The target is an RNA-binding S4 domain-containing protein from Sphingomonas: MSETIRIDKFLWFIRLARTRGLAQDIVAAGRMRVTGRIVERAHTAVRVGDVLTFPMHGRVRVIRVEMIPTRRGPAVEARACYTDLSPAPVPEGDHRDADLNGQA

The starting binder is an antibody Fv: VH: QVQLQESGPGLVKPSETLSLTCTVSGFSVSSYLLHWVRQAPGKGLEWLGVIDINGKTRYNTPFTSRLTISVDTSKNQFSLKLSSVTAADTAVYYCARKDNGALDHWGQGTLVTVSS VL: EIVLTQSPDFQSVTPKEKVTITCRASQSVRYSLHWYQQKPDQSPKLLIKHISQLQSGIPSRFSGSGSGTDFTLTINSLEAEDAATYYCQQDMNGRYTFGQGTKLEIK

Here is the predicted structure of the unmutated complex.
Amino acid sequence: MSETIRIDKFLWFIRLARTRGLAQDIVAAGRMRVTGRIVERAHTAVRVGDVLTFPMHGRVRVIRVEMIPTRRGPAVEARACYTDLSPAPVPEGDHRDADLNGQA
Amino acid sequence: QVQLQESGPGLVKPSETLSLTCTVSGFSVSSYLLHWVRQAPGKGLEWLGVIDINGKTRYNTPFTSRLTISVDTSKNQFSLKLSSVTAADTAVYYCARKDNGALDHWGQGTLVTVSS
Amino acid sequence: EIVLTQSPDFQSVTPKEKVTITCRASQSVRYSLHWYQQKPDQSPKLLIKHISQLQSGIPSRFSGSGSGTDFTLTINSLEAEDAATYYCQQDMNGRYTFGQGTKLEIK
């Protein structure tokens, strides 16, 4: 039961968002999915095994949650919390944000 | 230079506790998710459990009541204890590290025989 | 529990031929499927992670494909050194299971 964390805290703790405000903005943009479902609220629960898909800085990030962090620690701790499944960066603006959610 | 090595008694009596230690080098136990996997002679691989960098564990369901995985950061080691063993627990035991997805580094394995 | 069923259990194959090993999951594992090679008296070795991502140092004759519940490991132009047991493994929801293994022998 208590093995969850708010999605905005998660993104901030794992250093995928530099600030808590950016984490909240990513969620508020409405283009994030957790295991295929669109996330609308910053307090959405994240648990081990969830797949998060979201646009960031012109690219689509896809990550799988490996553990629940308890703090914003060093980069090596942050990387232990997720597996990066993201596609290679797209050099131009042909990236499509919502259409990449949940795709293989 | 990443290495994991299992150590512990190769023979354990029925009903006693099997205790193994994995000593790692080339990385810190506090930075990776760490796993135990076993393989009975002539059989396939069986996942036992994982410990995360905060000491939180997840165990394979049949072992939930008997299995303890722990970490000692000062010695750069993590350990397995399996209580109330029977002959069915005879296996090669592997420790393994998860890095960016899957179990990318494994120890050599150590055979533990449960016998009178 | 997510059960992985491999096919075949055993296959005797001729060098230079193409080998296909399948892994079927009892429910969707999305991207969370990986392949390992285990030679006699050795530890498992990671070959492919997340369906199709070939690991550094693994020959390009190995490839993986599939989605959802049906996955395939392919060895193009089999080499004698590829004689081993192959396992698929899933970690959907942070819990791990392995297929029962596929043993390949070289004729």

Binder residues carry H: or L: for the heavy or light chain, target residues have no prefix, and numbering is sequential along each chain. All structures and binding effects here are computed predictions, not experimental findings.

The site pairs two opposite charges, Arg64 and Glu66, with nonpolar surface at Met67, Ala80 and Leu85. Initially, L:Asp91 forms a salt bridge with Arg64, H:Lys98 with Glu66, and H:Lys56 with Glu3. H:Leu33 and H:Ile53 cover Met67 and Ala80, while L:Tyr31 and L:His50 lie against Leu85.

Modeling suggests that, with H:Lys98Asp and L:Asp91Gln, the binder loses much of its starting affinity. No reliable pose emerges, but the replacements remove the charges that pair with Glu66 and Arg64. An aspartate at H:98 may also repel Glu66.

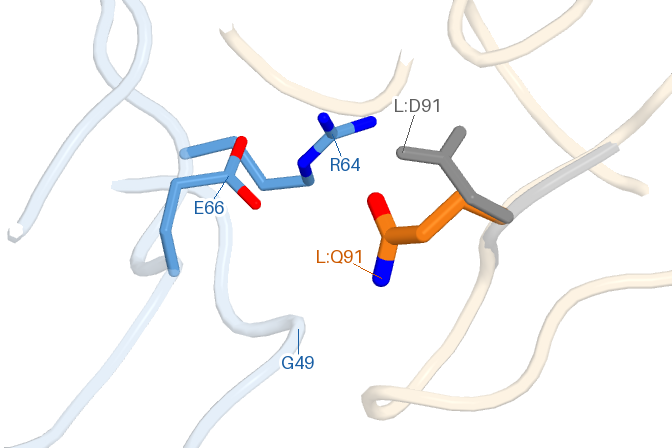
L:Asp91Gln is laid onto the earlier pose near Gly49, Arg64 and Glu66, with the old side chain gray, the new one orange and the target blue. Throughout, dashed lines are the polar contacts of just the one model drawn; the text counts only contacts that most of the models share.

Computed ranking places H:Arg58Ala with H:Asn100Asp far below the starting design. Originally H:Arg58 only grazes Val48 and Glu66, and H:Asn100 grazes Thr83 and Asp84. The variant cannot be placed confidently, though making the binder more negative beside two target acids is a plausible cost.

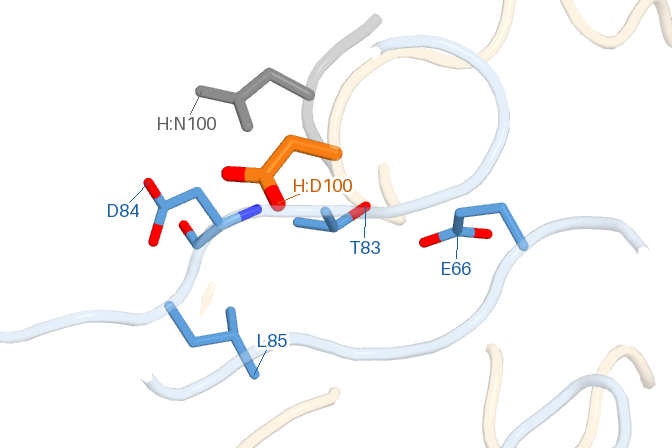
H:Asn100Asp is overlaid on the earlier pose beside Glu66, Thr83, Asp84 and Leu85.

Consider L:Met92Glu with L:Asn93His, which improves predicted binding. The glutamate lightly touches Gly49 and Arg64, where methionine has no lasting contact, and the histidine skims Val48 and Gly49 as asparagine does. Attraction to Arg64 might help, but neither replacement is isolated. Both enter the working design.

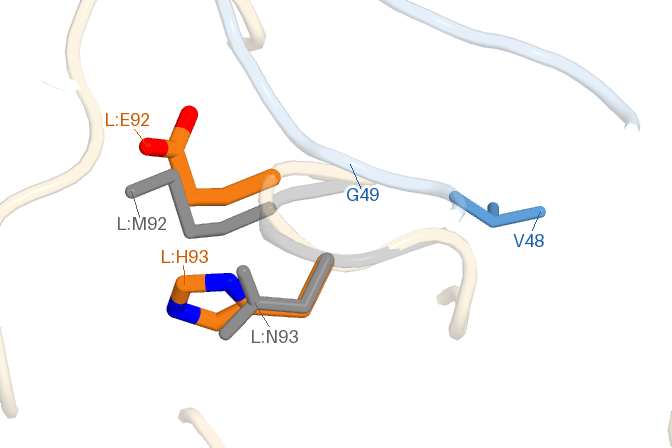
L:Met92Glu and L:Asn93His appear with Val48 and Gly49.

The variant H:Asp52Val with L:His50Trp gives a large predicted affinity loss. In the working design, these positions rest on Met67 and Leu85 respectively. Tryptophan may be too bulky, or H:52 may need a polar side chain; without a dependable pose, the cause stays open.

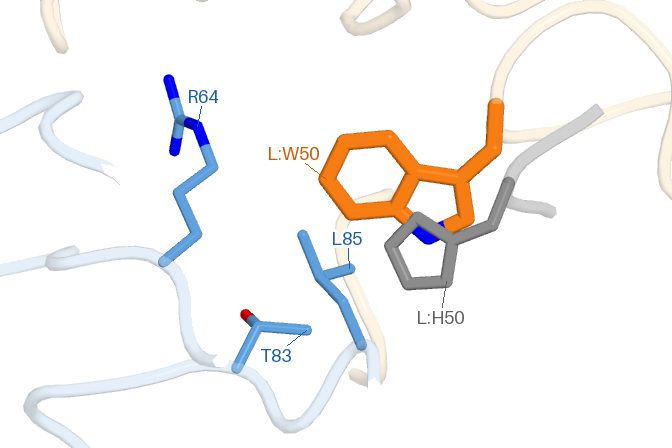
L:His50Trp is shown with Arg64, Thr83 and Leu85.

The variant combining H:Asp52Glu and H:Lys98Phe is expected to bind more strongly than the working design. The longer acid stays on Met67, while phenylalanine packs against Glu66, giving up a salt bridge but removing a positive charge near Arg64. The pose shifts, and L:Tyr31 gains contact with Val51. Relieved repulsion and new packing may explain the gain, which belongs to the pair. Both are carried forward.

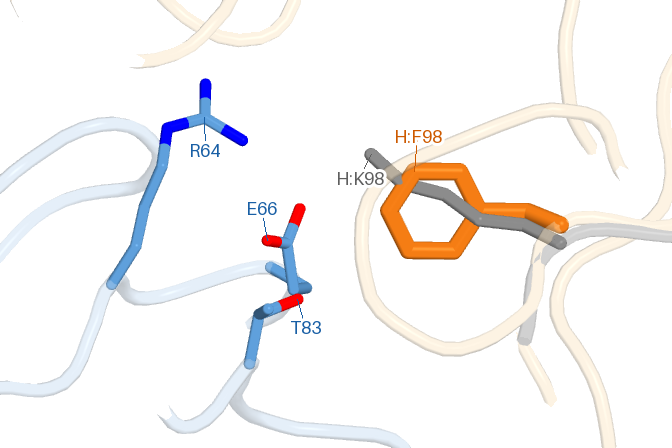
H:Lys98Phe is shown with Arg64, Glu66 and Thr83.

L:Ser32Tyr with L:Gly94Leu weakens modeled binding. Tyrosine trades serine's hydrogen bond to Arg64 for packing on Arg64 and Leu85, and leucine settles onto Val48 and Gly49, where glycine offers little. Heavy-chain contacts form with Val76 and Asp84, but packing is lost between H:Asn54 and Met67, H:Lys56 and Glu3, and L:Tyr31 and Val51. The added bulk seems to redistribute contact unfavorably.

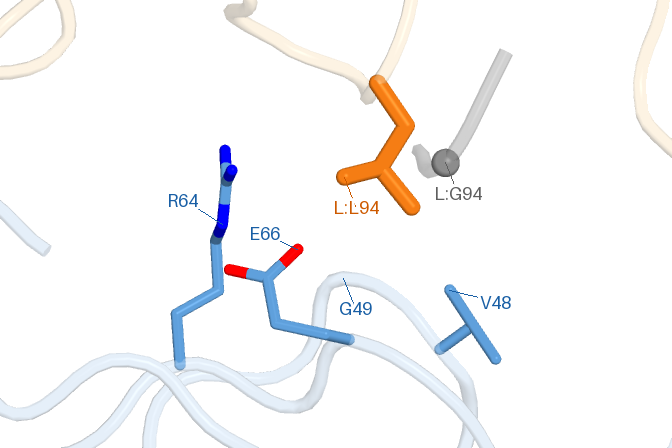
L:Gly94Leu appears with Val48, Gly49, Arg64 and Glu66.

Modeling suggests that H:Leu33Ile costs the binder affinity. Isoleucine keeps Glu66 and Met67 but no longer reaches Ala80, and the hydrogen bond that the working design now makes from the L:Glu92 backbone to Arg64 disappears. Branching closer to the backbone probably suits this surface less well.

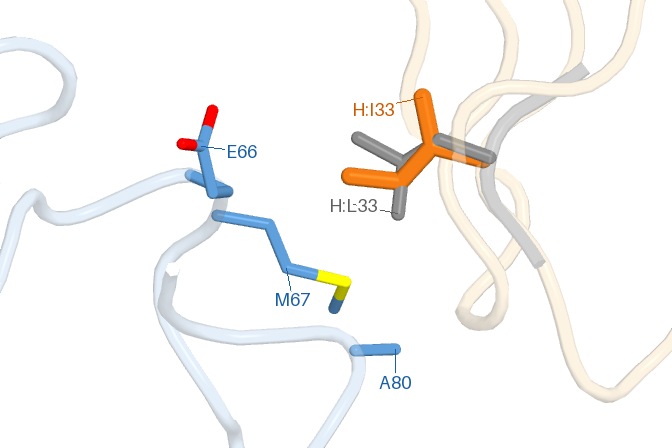
H:Leu33Ile is shown with Glu66, Met67 and Ala80.

Prediction places H:Arg58Val far below the working design. Arginine's light contacts with Val48 and Glu66 vanish, H:Leu33 leaves Glu66, and H:Asn54 leaves Met67. New hydrogen bonds from L:Arg30 to Thr35 and the Gly49 backbone do not compensate. A long, positive side chain near Glu66 may therefore matter more than its sparse contacts imply.

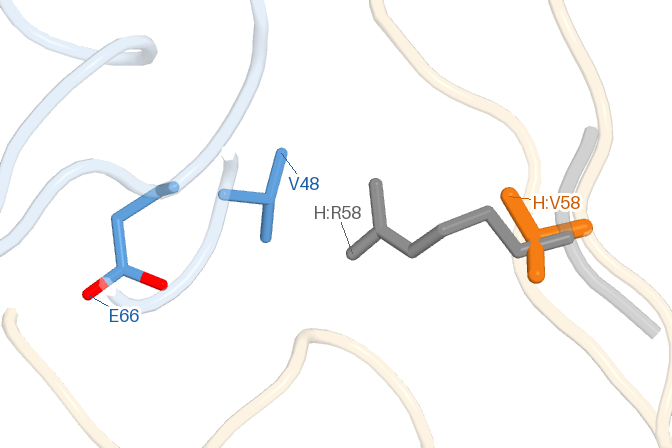
H:Arg58Val appears with Val48 and Glu66.

Consider H:Arg58Ile with L:Asp91Tyr, which sharply worsens predicted binding and leaves no trustworthy pose. The pair removes both the arginine near Glu66 and the acid that bridges to Arg64. Since replacing that arginine alone is already costly, the tyrosine's share is unknown.

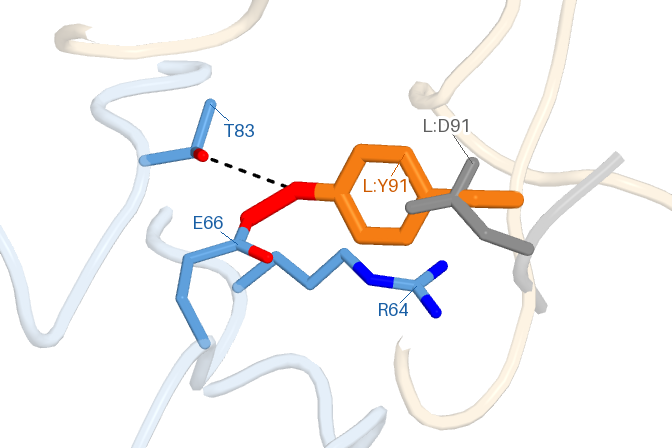
L:Asp91Tyr is shown with Arg64, Glu66 and Thr83.

The variant H:Phe98Trp brings a steep drop in predicted affinity. Phenylalanine lies against Glu66, whereas the tryptophan variant has no convincing placement. The likely reading is a space limit that admits lysine or a single ring but excludes the broader indole.

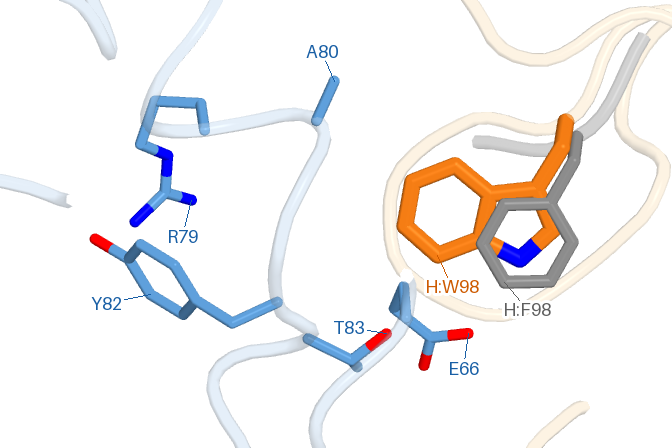
H:Phe98Trp appears among Glu66, Arg79, Ala80, Tyr82 and Thr83.

The L:Glu92Arg variant is expected to bind about as well as the working design, which keeps glutamate. The hydrogen bond to Arg64 survives because it uses the binder's backbone. Arginine adds a bond to the Gly49 backbone, while L:Tyr31 loses Val51. Tolerance of this reversal argues against charge at L:92 as the main source of the earlier gain.

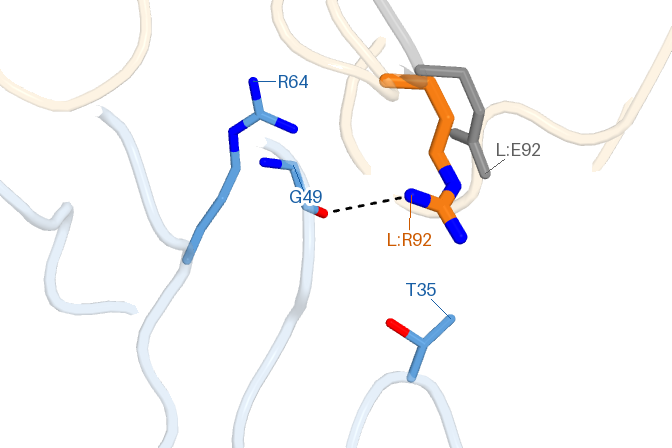
L:Glu92Arg is shown with Thr35, Gly49 and Arg64.

H:Gly101Asp with L:Tyr31Ser greatly weakens modeled binding, and the pose becomes uncertain. The glycine backbone hydrogen-bonds to Thr83, an approach that a side chain could obstruct. Serine is also probably too small to span Val51 and Leu85 as tyrosine does. Either replacement could be responsible.

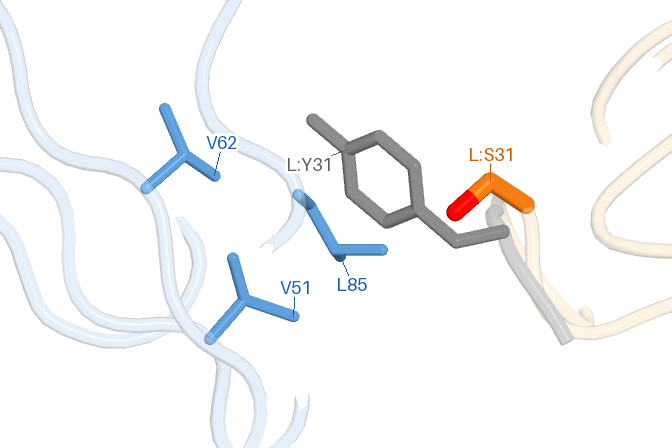
L:Tyr31Ser is laid onto the earlier pose beside Val51, Val62 and Leu85.

Modeling suggests that the binder roughly retains its affinity with H:Asn54Phe, which is not adopted. Packing at this position moves from Met67 to Glu77, and the L:Glu92 backbone loses its bond to Arg64. The new contact may simply offset the losses.

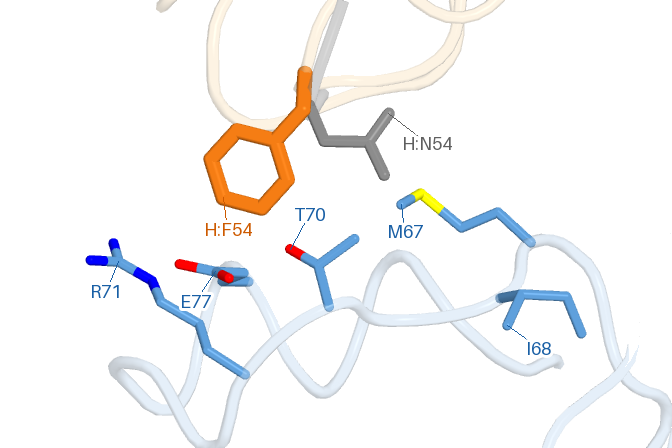
H:Asn54Phe appears with Met67, Ile68, Thr70, Arg71 and Glu77.

Computed ranking puts L:Asp91Asn with L:Glu92Asn below the working design. The salt bridge and both backbone hydrogen bonds to Arg64 give way to glancing contacts, and L:Tyr31 loses Val51. Asparagine nearly matches aspartate in shape, and L:92 tolerates a charge reversal, so the missing charge at L:91 is the likelier cause, although it is not tested alone.

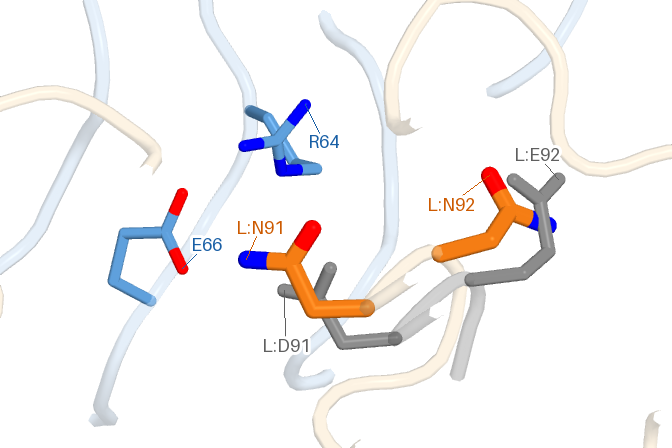
L:Asp91Asn and L:Glu92Asn are shown with Arg64 and Glu66.

Consider L:Ser28Thr, which improves predicted binding and joins the working design. Neither serine nor threonine holds a steady contact with the target from this position in the first light-chain loop, so the contacts do not explain the gain.

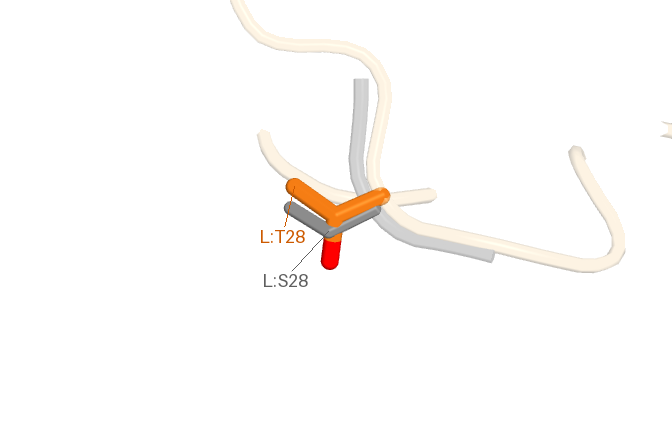
L:Ser28Thr is shown with no target residue near enough to draw.

The variant H:Ile53Val with L:Tyr31Leu leaves predicted affinity about level and is not retained. Valine preserves packing on Met67, Glu77 and Ala80. Leucine keeps Leu85 but misses Val51, and L:His50 slips off Leu85. Both positions appear to accept a smaller side chain that is still hydrophobic.

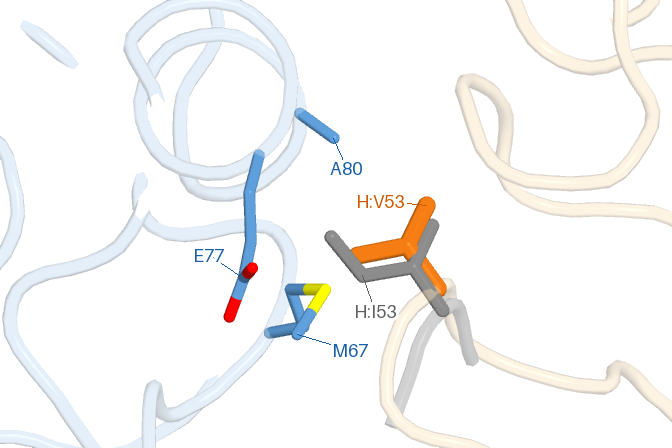
H:Ile53Val appears with Met67, Glu77 and Ala80.

The variant pairing H:Glu52Phe with L:Asp91Tyr is expected to bind far more weakly than the working design. H:Glu52 rests on Met67 near Glu3, and L:Asp91 pairs with Arg64 near Glu66. Removing these acids could ease repulsion, but it sacrifices the salt bridge and introduces two large rings. No credible pose is available to separate these effects.

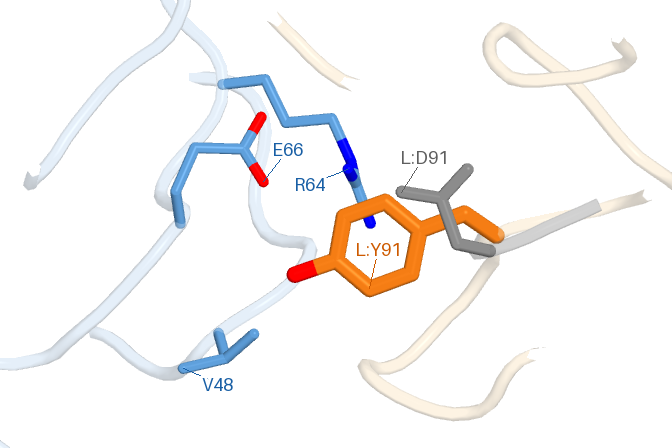
L:Asp91Tyr is overlaid on the earlier pose beside Val48, Arg64 and Glu66.

The best design overall carries H:Asp52Glu, H:Lys98Phe, L:Ser28Thr, L:Met92Glu and L:Asn93His. Its interface is modeled with confidence, and it is predicted to bind far better than the start.

Its sequence is: VH: QVQLQESGPGLVKPSETLSLTCTVSGFSVSSYLLHWVRQAPGKGLEWLGVIEINGKTRYNTPFTSRLTISVDTSKNQFSLKLSSVTAADTAVYYCARFDNGALDHWGQGTLVTVSS VL: EIVLTQSPDFQSVTPKEKVTITCRASQTVRYSLHWYQQKPDQSPKLLIKHISQLQSGIPSRFSGSGSGTDFTLTINSLEAEDAATYYCQQDEHGRYTFGQGTKLEIK

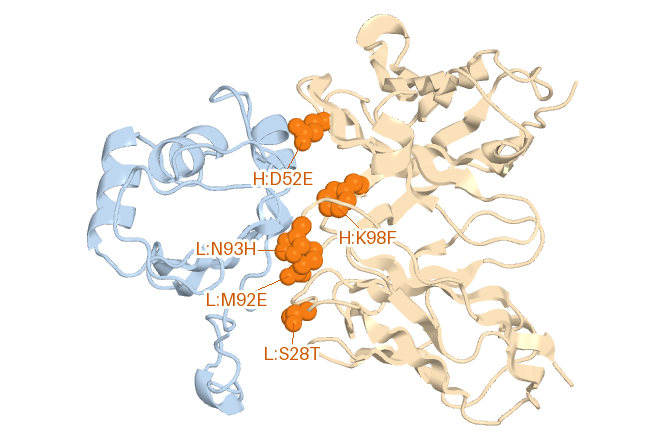
The final complex shows the target in pale blue, the binder in pale orange and the replaced side chains as orange spheres.

The predictions favor a binder that accommodates Arg64 and Glu66 together. Arg64 is served by an aspartate at L:91, supported by hydrogen bonds from L:Ser32 and the L:92 backbone. Glu66 is served by phenylalanine at H:98 and arginine at H:58, which hydrogen-bonds to the Glu66 backbone in the final model.

Around that center, they favor leucine at H:33 and an aliphatic residue at H:53 over Met67 and Ala80, and tyrosine or leucine at L:31 over Leu85. Glutamate at H:52, lysine at H:56, glycine at H:101 and histidine at L:50 also carry the interface, though none is tested alone. Threonine is preferred at L:28 for reasons unseen, while H:54 and L:92 allow some variety. The predictions argue against replacing H:Arg58, enlarging H:98 to tryptophan or putting isoleucine at H:33. On the weaker evidence of paired replacements, they also discourage neutralizing L:Asp91, making H:52 hydrophobic, adding acids to the third heavy-chain loop, and adding bulk at L:32, L:50 or L:94.